The target is a bacterial DUF433 domain-containing protein: MTIKWVKSDPLVMNGEPFVYGTRLTVRRLLELRASGYDVQRLMGEMPELRVVGIARAYEFAKENREHYADFFEASGELKGPGLTPAEAALV

The starting binder is a nanobody: QVQLQESGGGLVQSGGSLRLSCAASRNISILNSMGWYRQAPGNQRELVASIISSGRTYYVDSVKGRFTISRDIAENTVYLQMNSLNPEDTAVYYCKGTRFGGYSTNTYWGKGTQVTVSS

Modelled complex:
Amino acid sequence: MTIKWVKSDPLVMNGEPFVYGTRLTVRRLLELRASGYDVQRLMGEMPELRVVGIARAYEFAKENREHYADFFEASGELKGPGLTPAEAALV
Amino acid sequence: QVQLQESGGGLVQSGGSLRLSCAASRNISILNSMGWYRQAPGNQRELVASIISSGRTYYVDSVKGRFTISRDIAENTVYLQMNSLNPEDTAVYYCKGTRFGGYSTNTYWGKGTQVTVSS
Repeated sequence: MTIKWVKSDPLVMNGEPFVYGTRLTVRRLLELRASGYDVQRLMGEMPELRVVGIARAYEFAKENREHYADFFEASGELKGPGLTPAEAALV
Repeated sequence: QVQLQESGGGLVQSGGSLRLSCAASRNISILNSMGWYRQAPGNQRELVASIISSGRTYYVDSVKGRFTISRDIAENTVYLQMNSLNPEDTAVYYCKGTRFGGYSTNTYWGKGTQVTVSS
């Protein structure tokens, strides 16, 4: 059984993909990341977020670069802090 | 299922212009994003320009001010207007479209069209 963390629905937020169980779009998470939010701060300020949901949202963005192009560095990495090795291990 | 077909490529002199077209077999309004990628020999395919359903556009720095992406929903077509071309723009240009649905993502690629810019 595979749990899906990123959902899209044409009737919800104009079809923008969002994190399951939350009202946070992938784009909003990328905005916060680019402004300097690390995973620990995200979860502390938005208690409905889980590390796996954040990780899956970031991976979704990497898989859909043309939709999120403003959030990528020239190197191809997402702007702002990603998961630490300890956080990545929990995913 | 969406099929994408590029056209408008060819040989052009440096400083010239071309307009690429990407015709879709179905209503492009169902696509959440569409984009143009290019691949020169020996290089990886790179994003050149994109347009998403909100109308927001993106351009890689090397083409800003020279290339314009647009769409015509009535014609089910996305365009890439390429002005002030230089030899470094030589590549196969690919159209990509993406549709999000539930927990899945559907990706559609065209076959590509060759653009060659001579000095």

The site has two parts. A helical stretch of the target, including Phe60, Glu66 and His67, and the loop after it face residues from the nanobody's framework and all three CDRs, while a segment from Lys4 to Ser8 lies against CDR3. Numbering is sequential along each chain, not by an antibody scheme. Mutated residues are always the nanobody's, and the partners they touch are the target's. Every structure and binding outcome here is computed, with no measurement behind it.

The first trial puts arginine in place of Lys96, which forms a salt bridge with the target's Glu66. The predicted effect is unfavorable for binding. Arginine keeps the bridge and the nanobody's Ser33 gains a hydrogen bond, but its Thr98 and Gly101 each lose one. The bulkier guanidinium group may disturb its neighbors.

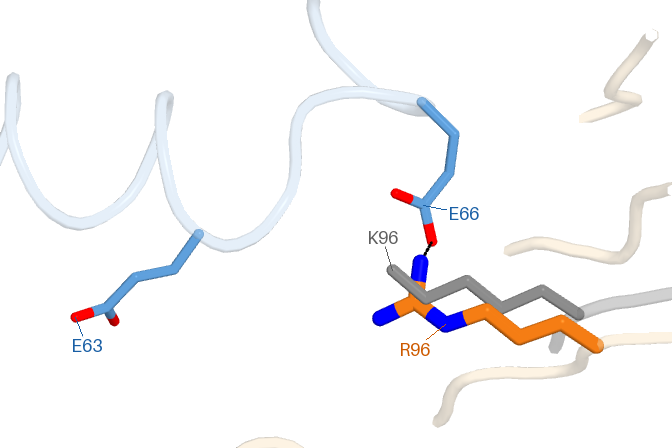
Arginine in place of Lys96 near Glu63 and Glu66, with the old side chain gray, the new one orange and target residues blue. Only one of the repeated predictions is pictured each time, with dashes for its possible hydrogen bonds; a bond that most other predictions lack is treated as absent in the text.

Next come glycine in place of Arg56, alanine in place of Gly101 and isoleucine in place of Thr105. The arginine pairs with Asp70, the glycine's backbone bonds to Ser8, and the threonine grazes Phe60 and Asn64. Together these mutations sharply reduce predicted binding. No reliable pose emerges, and the lost salt bridge is only one possible cause.

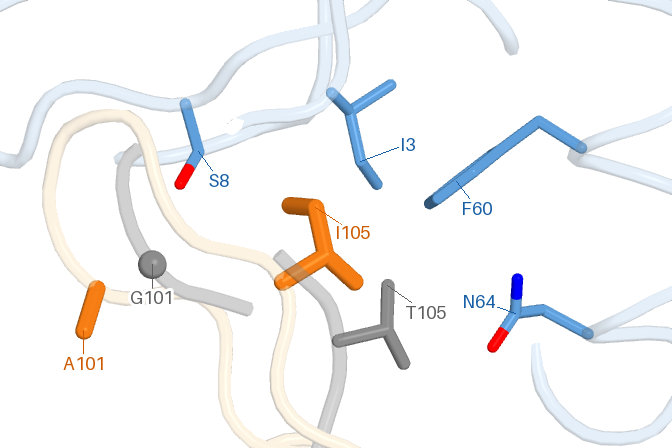
Isoleucine at 105 and alanine at 101, with the target's Ser8, Phe60 and Asn64.

The third trial puts methionine in place of Phe100, whose ring sits among Pro17, Phe60, Asn64 and His67. The modelled complex is much weaker, with no dependable placement of the binder. Methionine is hydrophobic too, so this pocket probably needs the flat, rigid shape of a ring.

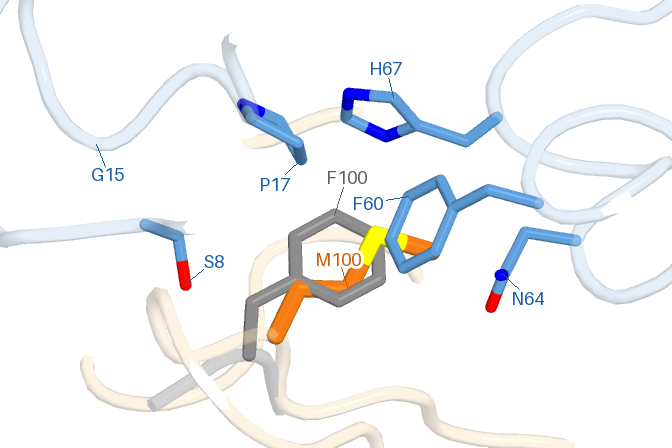
Methionine at 100, overlaid on the earlier pose, among Pro17, Phe60, Asn64 and His67.

With valine in place of Thr105, which only brushes Phe60 and Asn64, the binder is expected to grip more loosely than the starting design. Valine packs against Lys7, Ser8 and Phe60, but the pose shifts, and the nanobody's Tyr37, Leu47 and Ser50 lose contacts with Glu66. New hydrogen bonds elsewhere apparently do not compensate.

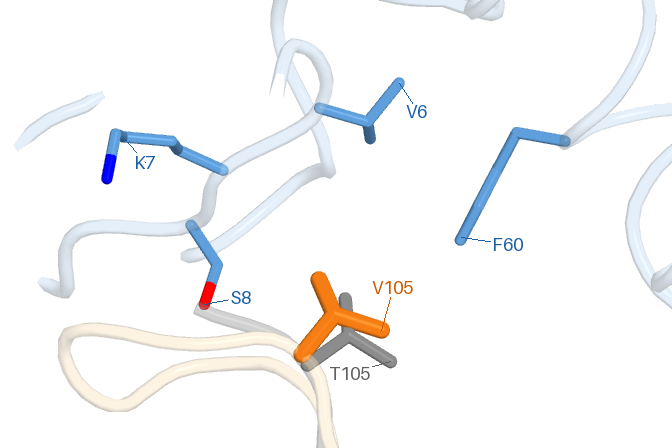
Valine at 105 beside Lys7, Ser8 and Phe60, with the old binder overlaid on the new pose.

In CDR2, tyrosine goes in place of Ser50, serine in place of Ile52 and glutamine in place of Arg56, which touch Glu66, His67 and Asp70 respectively. This binder is predicted to bind far more weakly. It finds no convincing pose, perhaps because a hydrogen bond, a packing contact and a salt bridge are all altered at once.

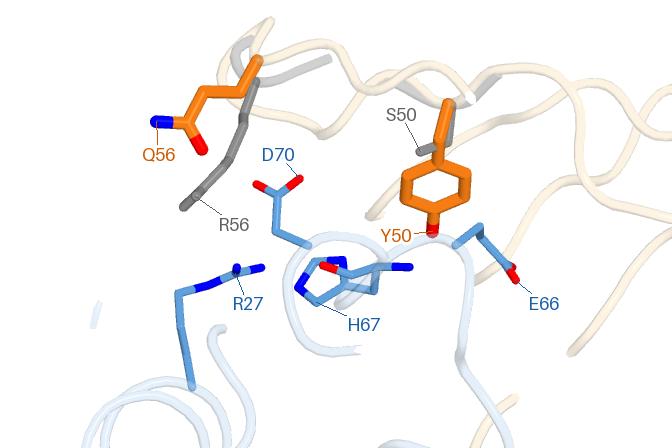
Tyrosine at 50 and glutamine at 56, overlaid on the earlier pose near Glu66, His67 and Asp70.

The sixth trial tests methionine in place of Ile52, which rests on His67. The modelled binder underperforms the starting design. Methionine still reaches His67 and some contacts form nearby, while the nanobody's Tyr103 loses touch with Val6. These changes do not clearly explain the result.

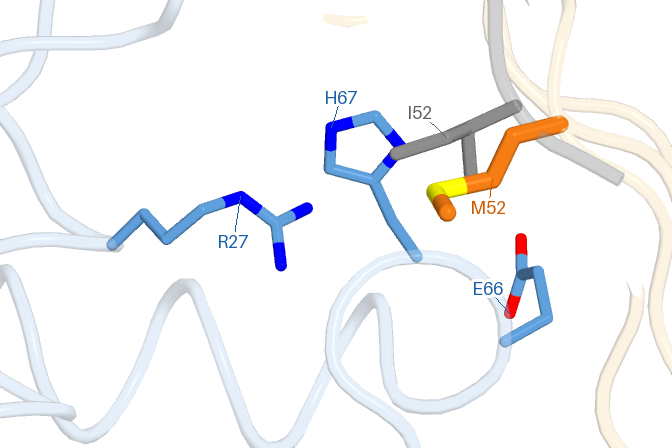
Methionine at 52, with the target's Arg27, Glu66 and His67.

Then comes tryptophan in place of Tyr103, which lies along Lys4, Val6 and Lys7. The predicted effect is favorable, and this becomes the best design so far. The indole keeps all three contacts and adds Trp5 and Tyr20, so its broader face likely covers more of this surface.

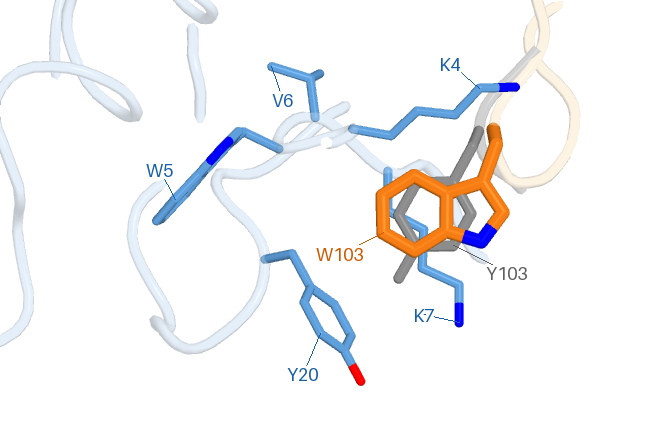
Tryptophan at 103 beside Lys4, Trp5, Val6, Lys7 and Tyr20.

On that background go asparagine in place of Lys96, methionine in place of Phe100 and tryptophan in place of Thr105, changing the Glu66 salt bridge, the ring in the pocket and a glancing contact with Phe60 and Asn64. The combination greatly reduces computed binding and leaves the pose uncertain. Methionine at 100 was already damaging alone, so it may suffice here.

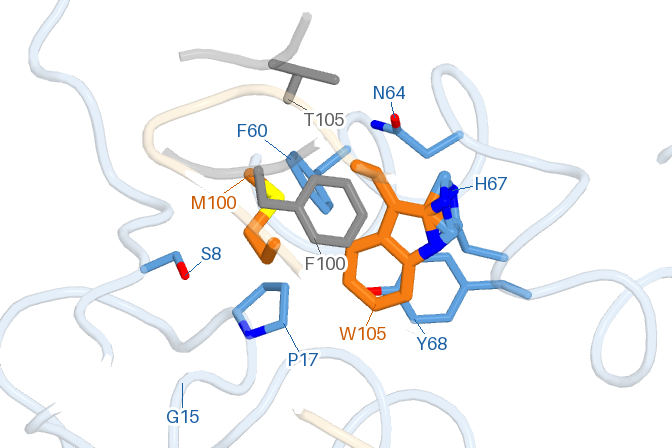
Methionine at 100 and tryptophan at 105, near Pro17, Phe60, Asn64 and His67.

When tyrosine is introduced in place of Gly101, whose backbone bonds to Ser8, the modelled complex is tighter. The mutation joins Trp103 in the best design so far. The Ser8 bond gives way to packing on Pro10, and since aromatic rings stack well against proline, that is probably a profitable exchange.

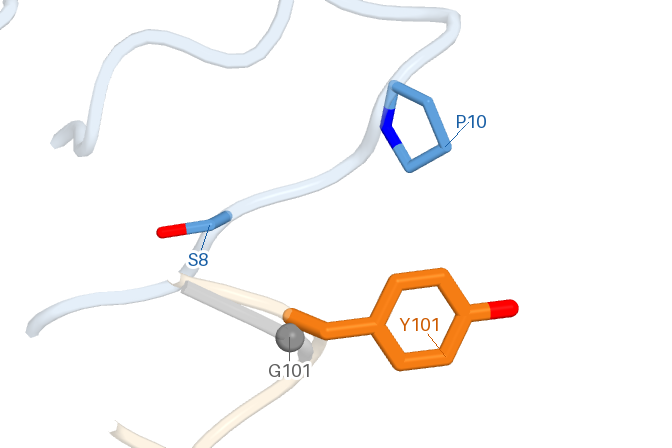
Tyrosine at 101, with the target's Ser8 and Pro10.

The tenth trial has alanine in place of Ile52, leucine in place of Gly102 and aspartate in place of Trp103. Isoleucine contacts His67, glycine pairs its backbone with that of Ser8, and tryptophan covers the patch around Val6. The expected grip is far looser than that of the best design so far, and no pose can be trusted. Lost packing in both parts of the site is a plausible reason.

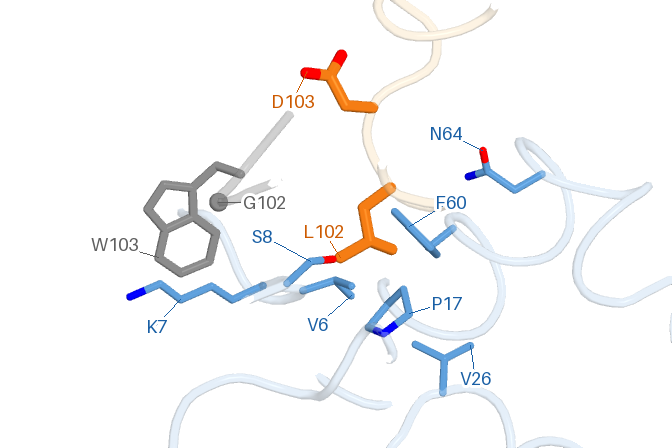
Aspartate at 103 and leucine at 102, overlaid on the earlier pose near Val6, Lys7 and Ser8.

Another set puts tyrosine in place of Lys96, glutamine in place of Gly102 and lysine in place of Trp103, the residues facing Glu66, Ser8 and the Val6 patch. Predicted binding is much weaker, with the placement unresolved. A lysine could be repelled by the target's Lys4 and Lys7, though the three effects cannot be separated.

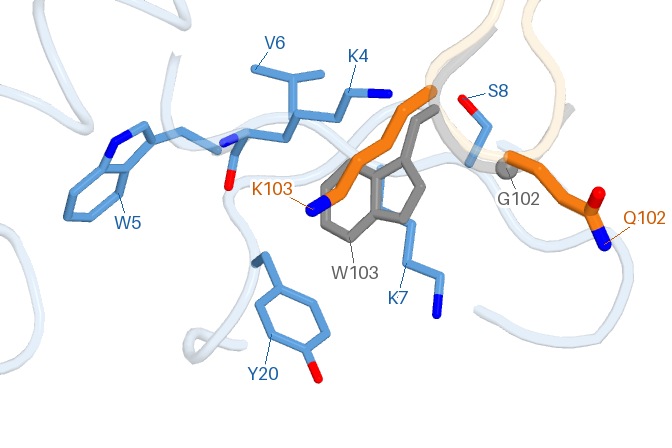
Lysine at 103 and glutamine at 102, overlaid on the earlier pose near Lys4, Lys7 and Ser8.

Tyrosine in place of Phe100 adds just a hydroxyl to the ring held by Pro17, Phe60, Asn64 and His67. The modelled binder falls far below the best design so far. Yet all four contacts remain, and a hydrogen bond to Asn64 appears. Burying a polar group may be costly, but the contacts alone do not account for the drop.

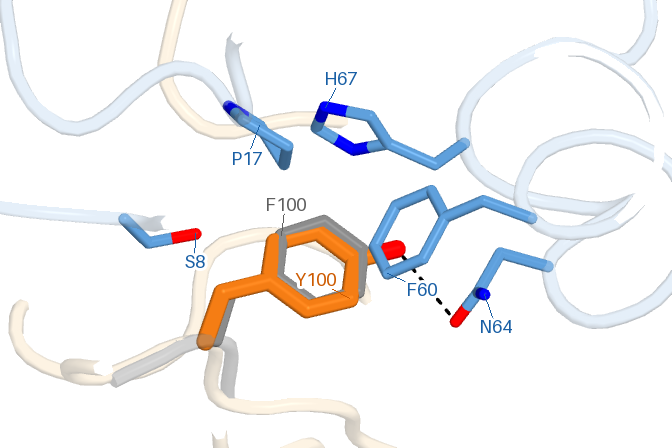
Tyrosine at 100 among Pro17, Phe60, Asn64 and His67.

The next trial combines tyrosine in place of Trp103, valine in place of Thr105 and aspartate in place of Asn106. Tryptophan spans the Val6 patch, threonine skims Phe60 and Asn64, and asparagine has no stable partner. The predicted effect is unfavorable. Valine packs on Phe60 and aspartate makes no lasting contact, while tyrosine gives up Trp5 and Tyr20, consistent with the earlier preference for tryptophan.

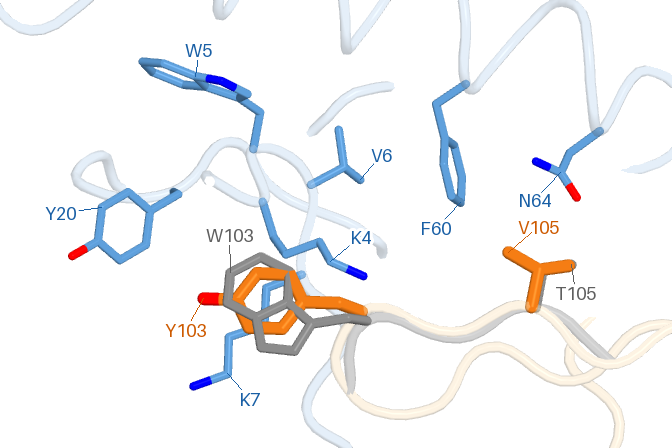
Tyrosine at 103 and valine at 105, with the target's Trp5, Val6, Tyr20 and Phe60.

Now lysine goes in place of Thr98, glycine in place of Ser104 and serine in place of Thr107. Of the old residues only Thr98 has a steady contact, a hydrogen bond to Glu66. The set boosts predicted binding, and all three are carried into the best design so far. Lysine forms a salt bridge with Glu66 and hydrogen bonds to Asn64 and the Glu63 backbone. Glycine pairs its backbone with that of Val6, and serine has no regular partner. The nanobody's Tyr37, Leu47 and Ser50 lose contacts with Glu66, while its Ser33, Ile52 and Tyr58 gain contacts along the helix. Charge pairing and backbone bonding could both contribute, but neither is isolated.

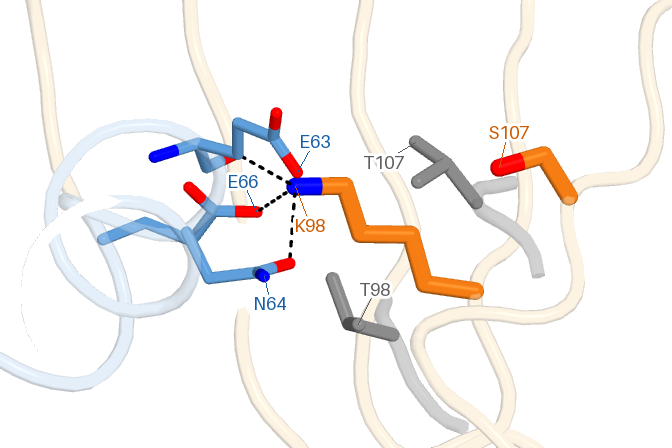
Lysine at 98 and serine at 107, with the target's Glu63, Asn64 and Glu66.

Valine is then tried in place of Thr105, which now hydrogen bonds to Asn64. The modelled complex is about as tight as before, and threonine stays. Valine trades that bond for packing on Phe60, seemingly an even exchange in this background, unlike in the starting design.

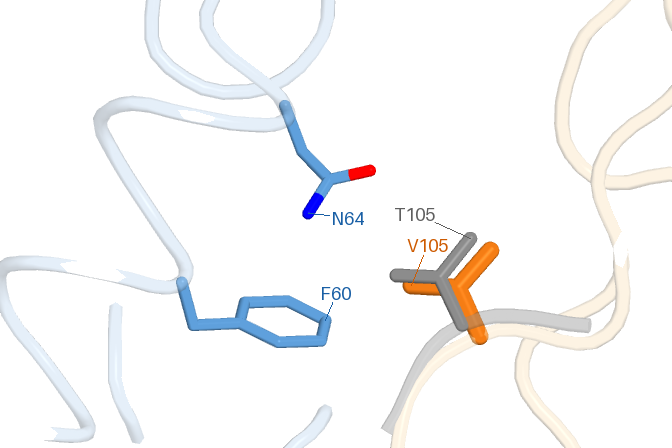
Valine at 105, with the target's Phe60 and Asn64.

The following trial has threonine in place of Ser33, aspartate in place of Phe100 and threonine in place of Gly104, which respectively bond to His67, fill the pocket and pair with Val6. The binder is expected to grip far more loosely than the best design so far. It adopts a different pose, with Thr33 bonding to Asn64 and Asp100 forming a salt bridge with the target's own Arg56. A charged side chain is probably ill suited to the original pocket.

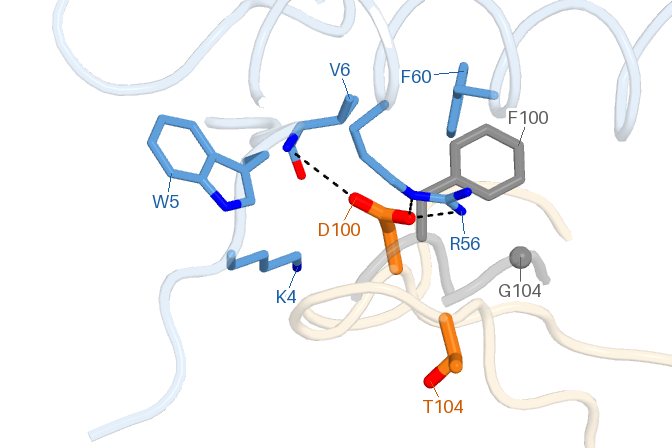
Aspartate at 100 and threonine at 104 near the target's Val6 and Arg56, with the old binder overlaid on the new pose.

With glycine in place of Phe100, the occupant of the pocket between Pro17 and His67, predicted binding is far weaker. No credible pose remains. Glycine would leave the pocket empty and loosen the loop, suggesting that the ring anchors CDR3.

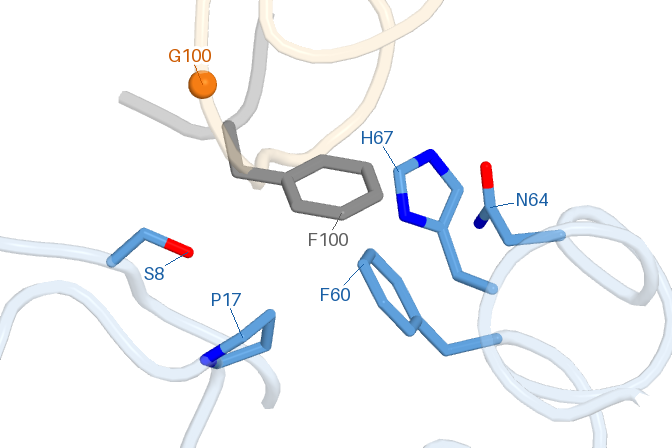
Glycine at 100, overlaid on the earlier pose near Pro17, Phe60, Asn64 and His67.

The eighteenth trial puts tryptophan in place of Arg56, serine in place of Phe100 and glycine in place of Tyr101, the partners of Asp70, the pocket and Pro10. The modelled binder greatly underperforms the best design so far and has no settled pose. Removing two rings and a salt bridge together likely leaves too little to hold it.

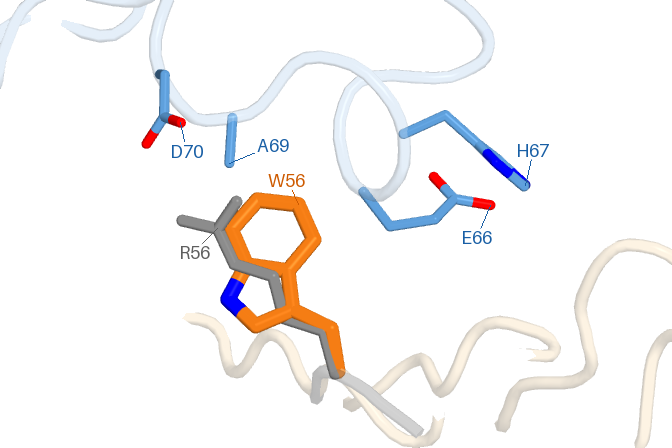
Tryptophan at 56, overlaid on the earlier pose near Glu66, His67, Ala69 and Asp70.

The best design overall comes from the fourteenth trial and carries Lys98, Tyr101, Trp103, Gly104 and Ser107. It is predicted to bind far better than the start, with a confidently modelled interface.

Its sequence is: QVQLQESGGGLVQSGGSLRLSCAASRNISILNSMGWYRQAPGNQRELVASIISSGRTYYVDSVKGRFTISRDIAENTVYLQMNSLNPEDTAVYYCKGKRFYGWGTNSYWGKGTQVTVSS

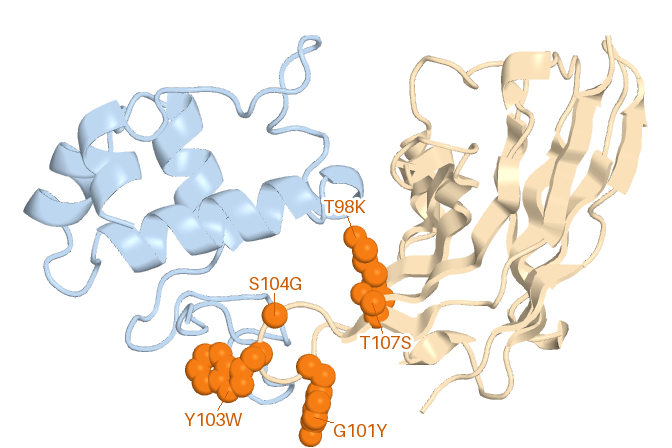
The final complex, with the target pale blue, the binder pale orange and side chains that differ from the start as orange spheres.

The predictions favor a binder whose CDR3 bridges both parts of the site. Above all they favor phenylalanine at 100, against the target's Pro17, Phe60, Asn64 and His67, where even methionine or tyrosine is very costly. They also favor tryptophan at 103 over the Val6 and Tyr20 patch, and tyrosine at 101 against Pro10. Glycines at 102 and 104 pair with the target's backbone, and lysine at 98 and arginine at 56 meet Glu66 and Asp70, although these four were only changed in combinations. Isoleucine is preferred to methionine at 52, lysine to arginine at 96, and valine offers no advantage over threonine at 105. The main things to avoid are replacing Phe100, shrinking the ring at 103, and changing several established contacts at once.